# A nanobody against an alphaproteobacterial metal-binding protein

A surface that mixes charge with hydrocarbon poses a double problem: a binder must cover the nonpolar groups while compensating any charged groups it takes out of water. The site considered here, on a metal-binding protein from Alphaproteobacteria, is of this kind. Alanine and leucine lie among glutamate and arginine on a helical face, beside loops with further charges of both signs.

The target, possibly one domain of the full protein: MAAPGVTVFVCVSCRDGGDADMRPGALLLEALRARLTERKLDIAVEPVECLAVCKRPATVAFAGDGKWTYVIGDLDGGVHVDELIDSAQSFAATDNGIVAWKDRPACFKKGVVSRTPPLR

The starting binder, a nanobody (VHH): QVQLQESGGGLVQSGGSLRLSCAASRNISSFDGIGWYRQAPGNQRELVASIFRKGSIFYVDSVKGRFTISRDIAENTVYLQMNSLNPEDTAVYYCKGMLFSKKKLYEYWGKGTQVTVSS

The two are predicted to dock like this:
Amino acid sequence: MAAPGVTVFVCVSCRDGGDADMRPGALLLEALRARLTERKLDIAVEPVECLAVCKRPATVAFAGDGKWTYVIGDLDGGVHVDELIDSAQSFAATDNGIVAWKDRPACFKKGVVSRTPPLR
Amino acid sequence: QVQLQESGGGLVQSGGSLRLSCAASRNISSFDGIGWYRQAPGNQRELVASIFRKGSIFYVDSVKGRFTISRDIAENTVYLQMNSLNPEDTAVYYCKGMLFSKKKLYEYWGKGTQVTVSS
Repeated sequence: MAAPGVTVFVCVSCRDGGDADMRPGALLLEALRARLTERKLDIAVEPVECLAVCKRPATVAFAGDGKWTYVIGDLDGGVHVDELIDSAQSFAATDNGIVAWKDRPACFKKGVVSRTPPLR
Repeated sequence: QVQLQESGGGLVQSGGSLRLSCAASRNISSFDGIGWYRQAPGNQRELVASIFRKGSIFYVDSVKGRFTISRDIAENTVYLQMNSLNPEDTAVYYCKGMLFSKKKLYEYWGKGTQVTVSS
């Protein structure tokens, strides 16, 4: 099986609105997996404990071999699932992870928290 | 202790409607998410629809446009209005609440209610 061009890491421990007991990332992960299964899309999705962006939940990271890693915040499982999937597919199709601004859905524009160069 | 109880299932003809209710023993606005799942014989339990704490809603594609999830905070109840039912909707429907407490995710399930759609 060919390696996927993207892994989407979903932070499952980040809290919403400063309330210590609300973690929207687990809900985003569940909705994302359900949509991917229905549409038979082969995008790797992994939970992660923390992406250190606790003031902008829910958060994900896009990563791939040889690609810039993007951290995206302010995601909601009822609003952004389709945009997030489109963003991940566009990221996967690039050699280096950099998607042209005009080709980015809204969640992959102002929602980007950071990007980090690939190790190799 | 959190308890969820479903009701409103039954037998209905194809094209018909049913409304499922999920009554909660605690304030439903305190859940991070609450929603409906279903399991047909021989299949895995699958998500149908969710309401997130801030009020946004997720539907799976197979029910979008036919099912409506809603909540009544005053009655501590979540509803699933199911219209244009077809036999493929036949399943046990479960209510699930997700709650984060003391650094841990808790999932609470109801016992399920049977929905049978005859052709």

Numbering is sequential along each chain and follows no antibody scheme. All structures and binding effects described here are computed, not measured. Each trial makes one or more replacements in the running best, initially the starting binder, and is compared with it.

## Trial 1: R to K at 53, F to Y at 100

The prediction for R to K at position 53 with F to Y at position 100 shows essentially no effect on binding. In CDR2, lysine keeps arginine's contact with target M22 but loses its salt bridge to target D19. In CDR3, tyrosine stays against target R23 and leaves target D21. Neither lost contact appears decisive in this pose, and the starting binder remains the running best.

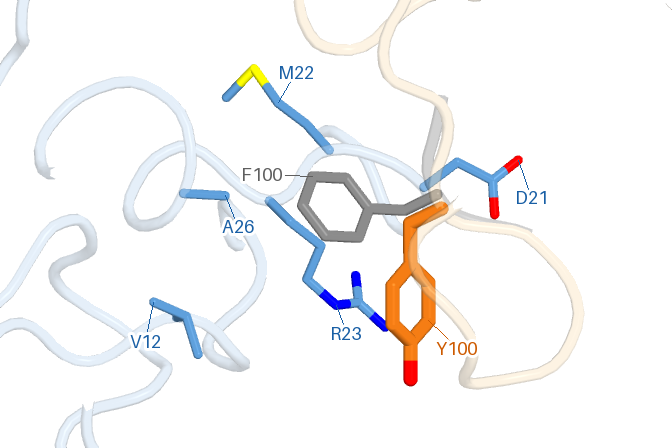
F to Y at position 100, with the old side chain gray, the new one orange, and target residues including D21, M22 and R23 blue. In every panel, a dashed line is a polar contact in that particular model; a bond that most other predictions lack is treated as absent in the text.

## Trial 2: S to D at 29, F to Y at 52, I to T at 57

Once S to D at position 29, F to Y at position 52 and I to T at position 57 are made, the predicted interaction is much as before. Tyrosine meets the same target residues as phenylalanine: L27, G77 and G78. In either form, binder residue 29 has no lasting contact and residue 57 only grazes target G78. None of the replacements is kept.

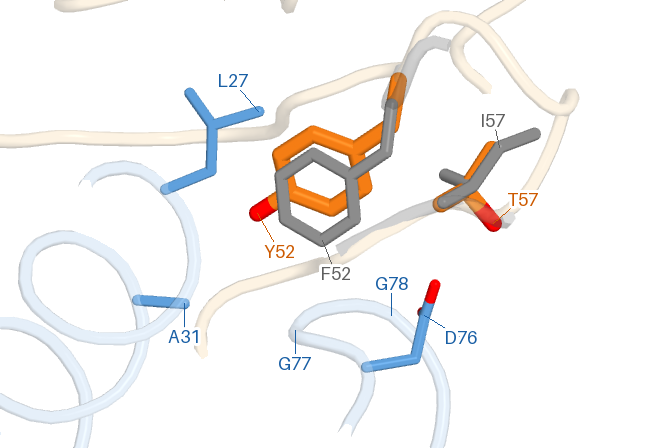
F to Y at position 52 and I to T at position 57, with target L27, G77 and G78.

## Trial 3: F to L at 58

When F to L at position 58 enters the binder, predicted affinity rises. The CDR2 phenylalanine lies against target A31, R35 and V81, whereas the smaller leucine settles on target E30 and A31, and the binder shifts its pose.

Binder D32 gains a salt bridge to target R23, and binder F52 leaves target G77 for A26 and E30. Binder S56 loses its hydrogen bond to target D76, and binder Y37 its packing against target E30. Removing the ring plausibly lets the binder seat better along the helix. L58 is carried forward.

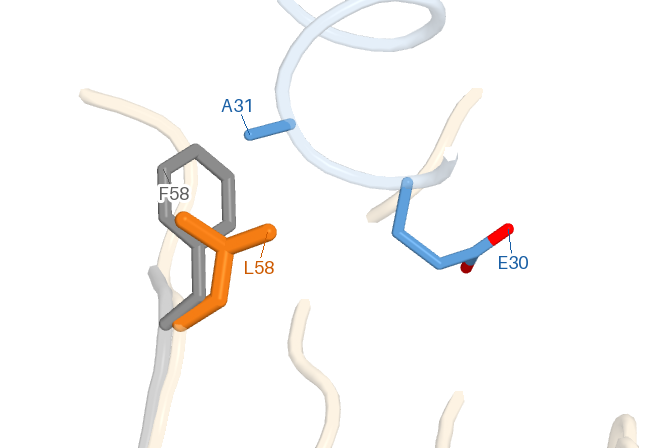
F to L at position 58 beside target E30 and A31, with the old binder superposed on the new pose.

## Trial 4: D to S at 32

Should D to S at position 32 be adopted, the target is expected to be held far more weakly. In CDR1, D32 rests against target R23 and forms a salt bridge with it. Serine is shorter and uncharged, and the variant cannot be placed reliably on the target. The ion pair therefore seems to anchor the pose, and D32 stays.

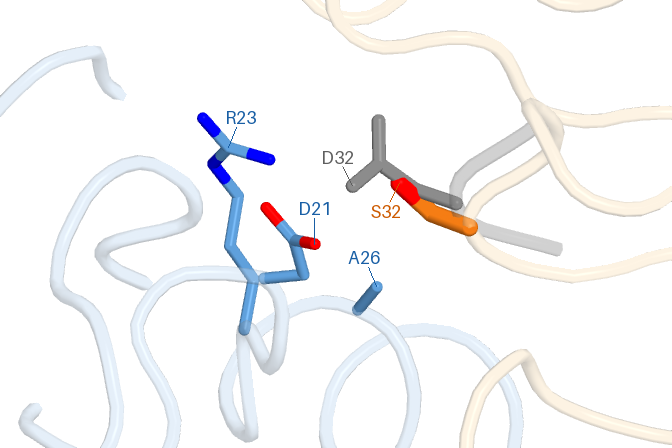
D to S at position 32, with target D21, R23 and A26.

## Trial 5: F to Y at 52, L to F at 58, Y to E at 106

For F to Y at position 52, L to F at position 58 and Y to E at position 106, the computed effect on binding is unfavorable. The pose shifts, and binder residue 52 trades target A26 and E30 for G77 and G78. Residue 58 leaves target E30 to cover A31, A34, R35 and V81, while residue 106 has no steady partner either way.

Binder K54 regains a salt bridge to target D16, but binder D32 loses its bridge to target R23. The resemblance to the starting pose points to F58 as the likely cause, although it is not isolated here. The variant is dropped.

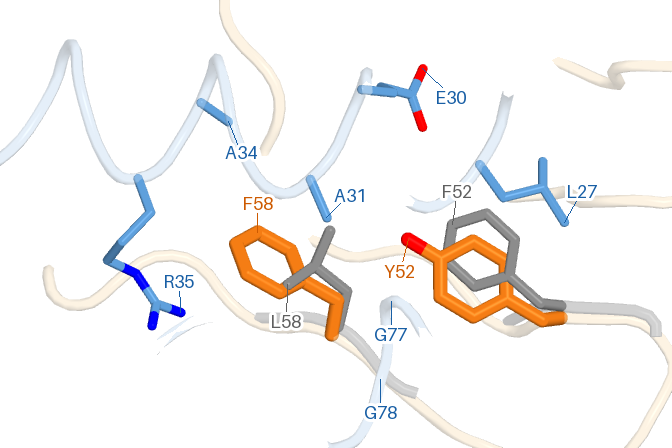
F to Y at position 52 and L to F at position 58 near target L27, A31 and R35, with the old binder superposed on the new pose.

## Trial 6: S to G at 56, E to G at 107

Once S to G at position 56 and E to G at position 107 are made, the modelled interaction is severely undermined. Binder S56 only brushes target L27, but binder E107 forms a salt bridge with target R33, despite the like charge of target E30 nearby. With the glycines, no dependable pose emerges. The lost bridge, added backbone flexibility or both could be responsible. Neither replacement is kept.

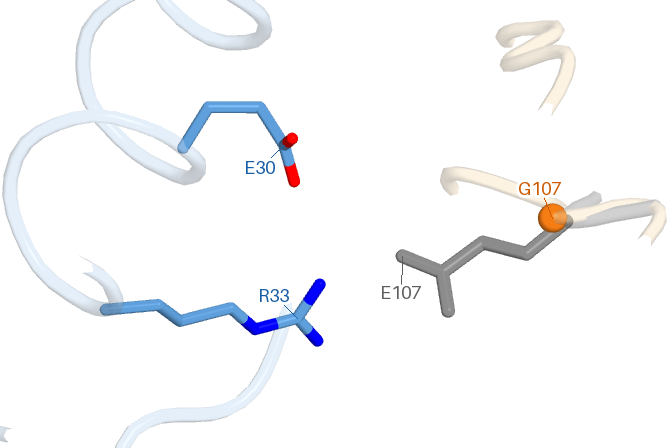
E to G at position 107 near target E30 and R33, with the variant superposed on the earlier pose.

## Trial 7: D to E at 32, L to R at 105

When D to E at position 32 and L to R at position 105 enter the binder, predicted affinity falls sharply. No trustworthy complex is found. Glutamate keeps the charge that pairs with target R23 but may carry it too far out, while arginine puts a charge where leucine meets the nonpolar target V12. Either could be at fault, and the running best stands.

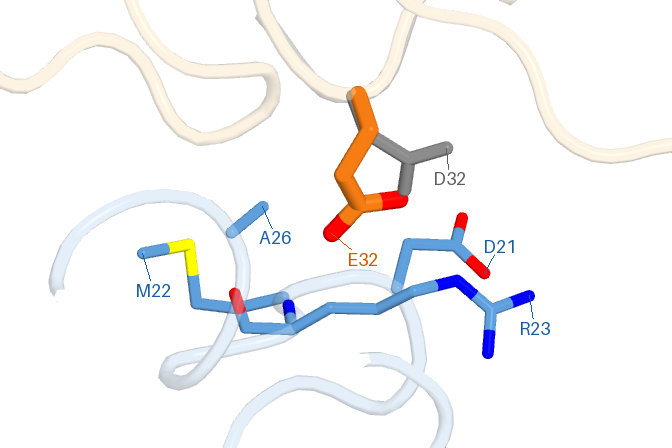
D to E at position 32 near target M22, R23 and A26, with the variant superposed on the earlier pose.

## Trial 8: L to S at 58

Should L to S at position 58 be adopted, the predicted hold on the target becomes far weaker. Leucine covers target E30 and A31, whereas serine leaves the binder's placement uncertain. Together with the phenylalanine result, this suggests a need for a nonpolar side chain of intermediate size. L58 stays.

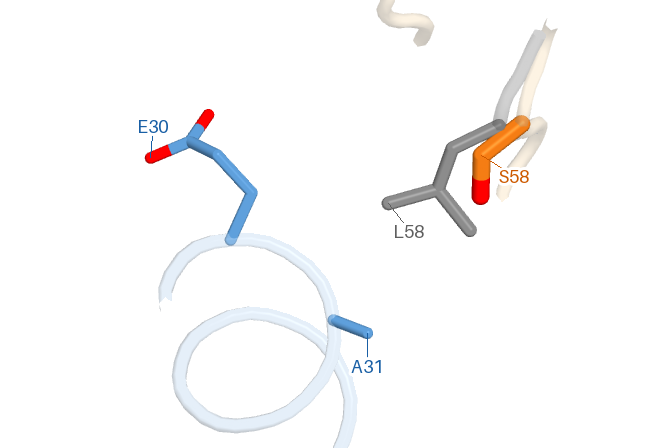
L to S at position 58 near target E30 and A31, with the variant superposed on the earlier pose.

## Trial 9: D to N at 32, L to N at 105

The prediction for D to N at position 32 with L to N at position 105 is strongly unfavorable. Asparagine nearly matches aspartate in shape but cannot form an ion pair with target R23. At position 105 it substitutes a polar amide for the hydrocarbon facing target V12. The variant has no reliable pose, which fits a need for charge at position 32 without proving it. Both replacements are discarded.

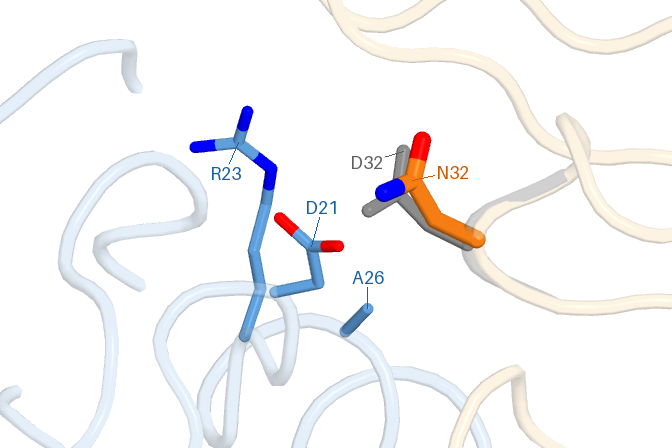
D to N at position 32 near target D21, R23 and A26, with the variant superposed on the earlier pose.

## Trial 10: K to R at 54, F to W at 100, K to H at 103

Once K to R at position 54, F to W at position 100 and K to H at position 103 are made, the computed interaction is roughly preserved. Arginine adds a salt bridge to target D16, and histidine a hydrogen bond to target E49. Tryptophan keeps phenylalanine's contacts with target V12, S13, R23 and E49 and also reaches V48, while binder L105 moves from target V12 to P47. The added contacts bring no clear gain, perhaps because polar groups must shed water to make them. The running best is unchanged.

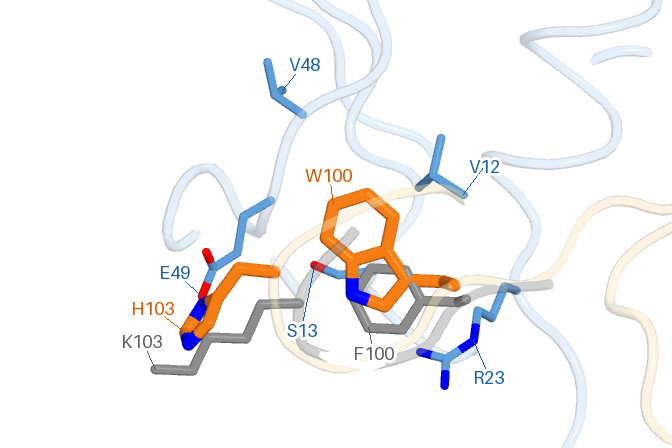
F to W at position 100 and K to H at position 103, with target V12, R23, V48 and E49.

## Trial 11: R to Y at 53

When R to Y at position 53 enters the binder, predicted affinity falls. Arginine, though near the like charge of target R23, lies against target D21 and hydrogen-bonds to its backbone. Tyrosine rests on target M22 instead. Binder K54 also loses contact with target D19, and binder F100 with target E49, suggesting that a rigid ring fits poorly beside this loop. The replacement is not kept.

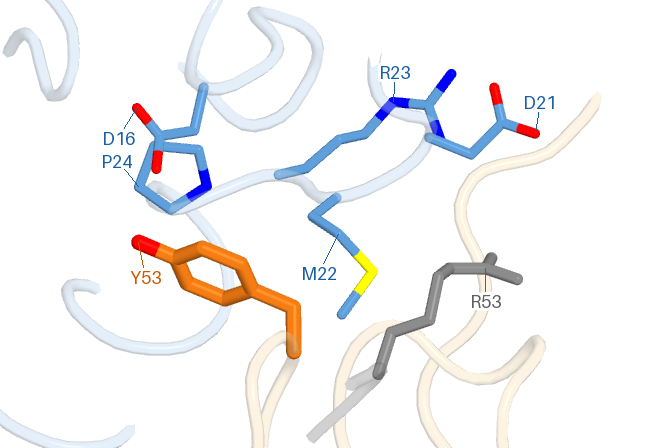
R to Y at position 53, with target D21, M22 and R23.

## Trial 12: R to G at 53, S to K at 56

Should R to G at position 53 and S to K at position 56 be adopted, the target is expected to be held more tightly. Glycine only skims target D21 and M22, giving up arginine's hydrogen bond but removing a positive charge near target R23. Lysine reaches across target M22 and L27, where serine hardly met L27, and binder K54 gains contact with target A20. Reduced repulsion and better nonpolar packing may both contribute. The pair is carried forward.

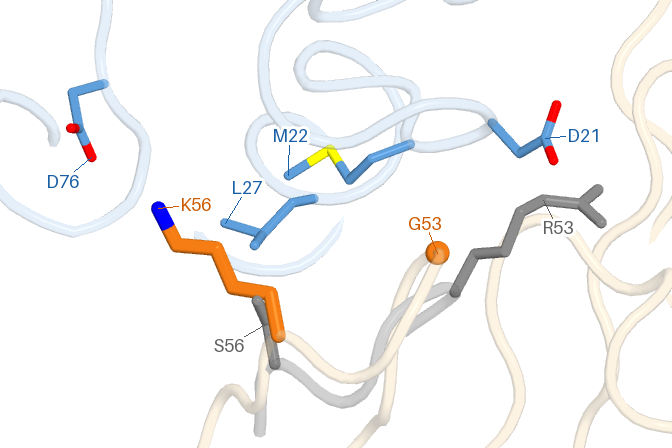
R to G at position 53 and S to K at position 56, with target D21, M22 and L27.

## Trial 13: K to R at 103

For K to R at position 103, the computed effect on binding is about null. Both side chains lie against target E49, and arginine adds a salt bridge to it. Competition from water may leave this ion pair with little net value. K103 stays.

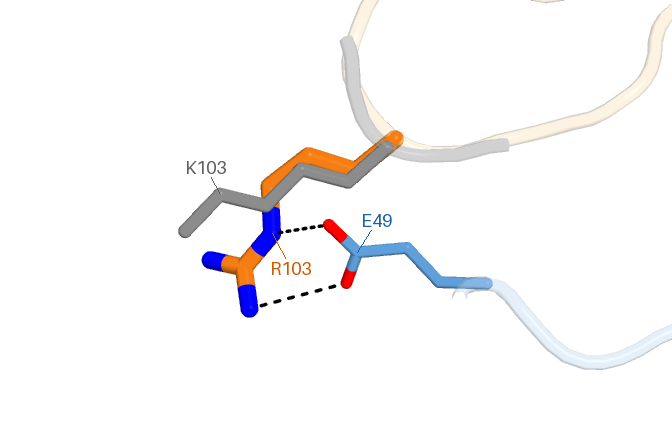
K to R at position 103, beside target E49.

## Trial 14: L to M at 105

Once L to M at position 105 is made, the predicted interaction remains much as in the running best. Methionine takes over leucine's contact with target V12, which suggests that nonpolar chains of this size are interchangeable here. L105 is retained.

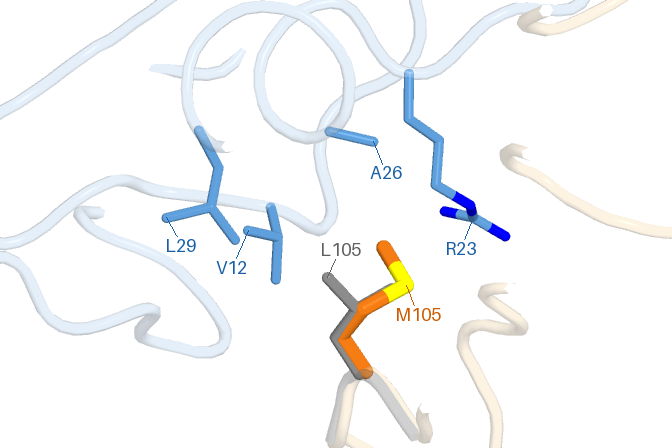
L to M at position 105, with target V12, A26 and L29.

## Trial 15: F to Y at 52, K to S at 56, L to F at 58

When F to Y at position 52, K to S at position 56 and L to F at position 58 enter the binder, predicted affinity falls steeply. In a shifted pose, tyrosine hydrogen-bonds to target E30 but packs only against L27, whereas phenylalanine spans target M22, A26, L27 and E30. Serine loses lysine's contacts, binder residue 58 keeps only target A31, and binder L105 leaves target V12. The new hydrogen bond apparently cannot repay so much lost packing, though no single replacement can be blamed. The variant is dropped.

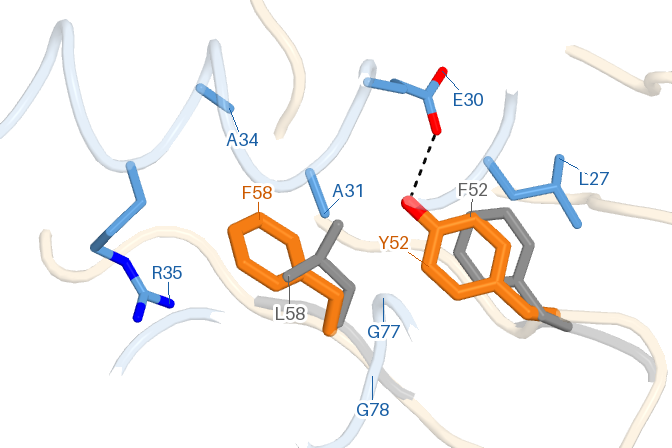
F to Y at position 52 and L to F at position 58 near target L27, E30 and A31, with the old binder superposed on the new pose.

## Trial 16: I to L at 57

Should I to L at position 57 be adopted, the target is predicted to be held about equally tightly. Neither isomer makes a lasting contact with the target, although the binder residues on either side do. I57 stays.

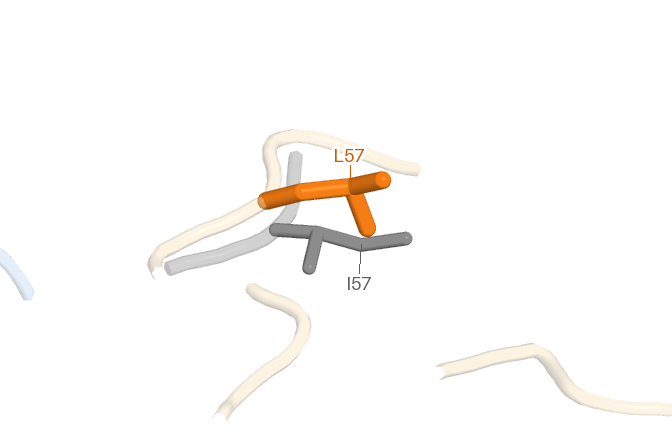
I to L at position 57, with no target residue near enough to draw.

## Trial 17: K to G at 54, M to L at 98, Y to N at 106

The prediction for K to G at position 54, M to L at position 98 and Y to N at position 106 is favorable. Glycine gives up lysine's contact with target A20 and only grazes target D19 and D21. Leucine lies against target E30 as methionine does, and binder residue 106 still has no steady partner.

Elsewhere, binder D61 gains a salt bridge to target R35, binder L105 reaches target A26, and binder K96 is no longer close to the like charge of target R33. These changes suggest a small resettling of the interface, but the contacts do not reveal which replacement causes it. All three are carried forward.

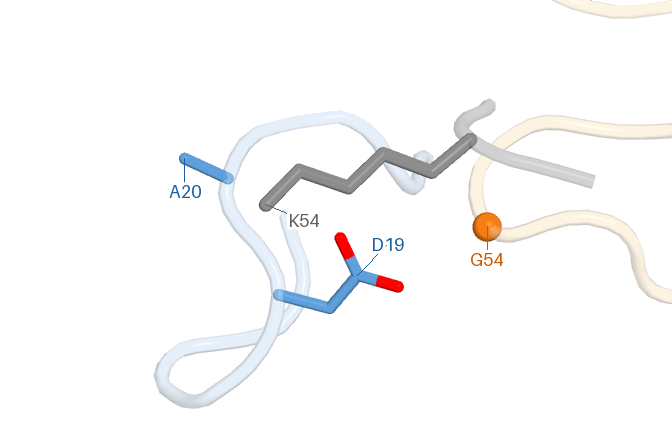
K to G at position 54, with target D19 and A20.

## Trial 18: K to R at 103

Once K to R at position 103 is made in the new running best, the modelled interaction is essentially unchanged. Arginine again adds a salt bridge to the existing contact with target E49, so its lack of benefit holds in both backgrounds. K103 is retained.

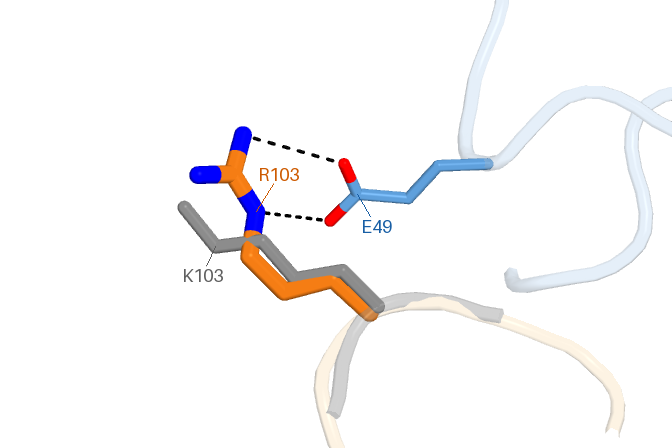
K to R at position 103, with target E49.

## Trial 19: K to R at 102 and 103

When K to R at position 102 and K to R at position 103 enter the binder together, predicted affinity holds about level. Binder residue 102 finds no stable partner in either form, and R103 pairs with target E49 as before. Neither replacement is kept.

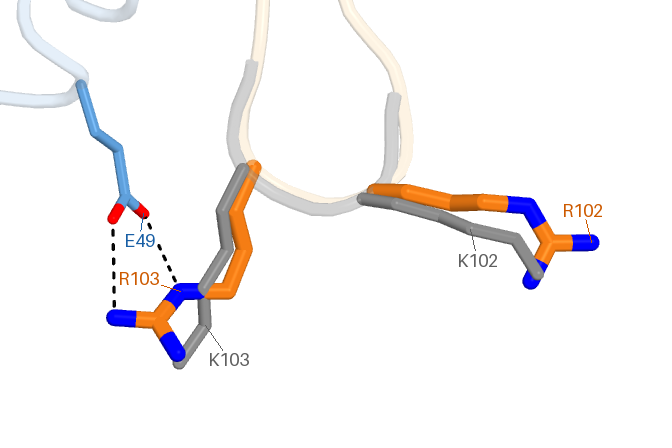
K to R at positions 102 and 103, with target E49.

## The final design

The overall best is the design from trial 17, which is predicted to bind far better than the starting nanobody. It carries L58 from trial 3, G53 and K56 from trial 12, and G54, L98 and N106 from trial 17.

Its sequence: QVQLQESGGGLVQSGGSLRLSCAASRNISSFDGIGWYRQAPGNQRELVASIFGGGKILYVDSVKGRFTISRDIAENTVYLQMNSLNPEDTAVYYCKGLLFSKKKLNEYWGKGTQVTVSS

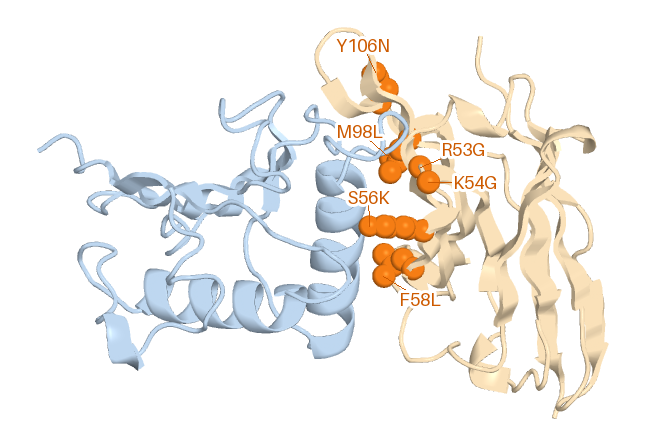
The whole final complex, with the target pale blue, the binder pale orange, and side chains that differ from the start as orange spheres.

## What this target wants from a binder

The predictions favor well-sized hydrocarbon along the target's helix: leucine at binder position 58 against target E30 and A31, and phenylalanine at position 52 across target A26, L27 and E30. They also favor a long side chain at position 56 reaching target L27 and glycines at 53 and 54, although these appear only in combined replacements. In CDR3, an aromatic ring at position 100 and leucine or methionine at 105 cover target V12.

Among the charged contacts, the best supported is binder D32 with target R23. Binder K96, E107 and D61 pair with target E30, R33 and R35, respectively, but none is tested alone. The framework also places Y37 in a hydrogen bond with target E30, and L47 against target A34.

The predictions disfavor serine at binder position 32, phenylalanine or serine at 58, and tyrosine at 53. Combined replacements also warn against glutamate or asparagine at 32, polar or charged residues at 105, and paired glycines at 56 and 107. Extra polar bonds to target E49 bring no clear predicted benefit, so the priority is to preserve the fit along the helix and the aspartate facing target R23.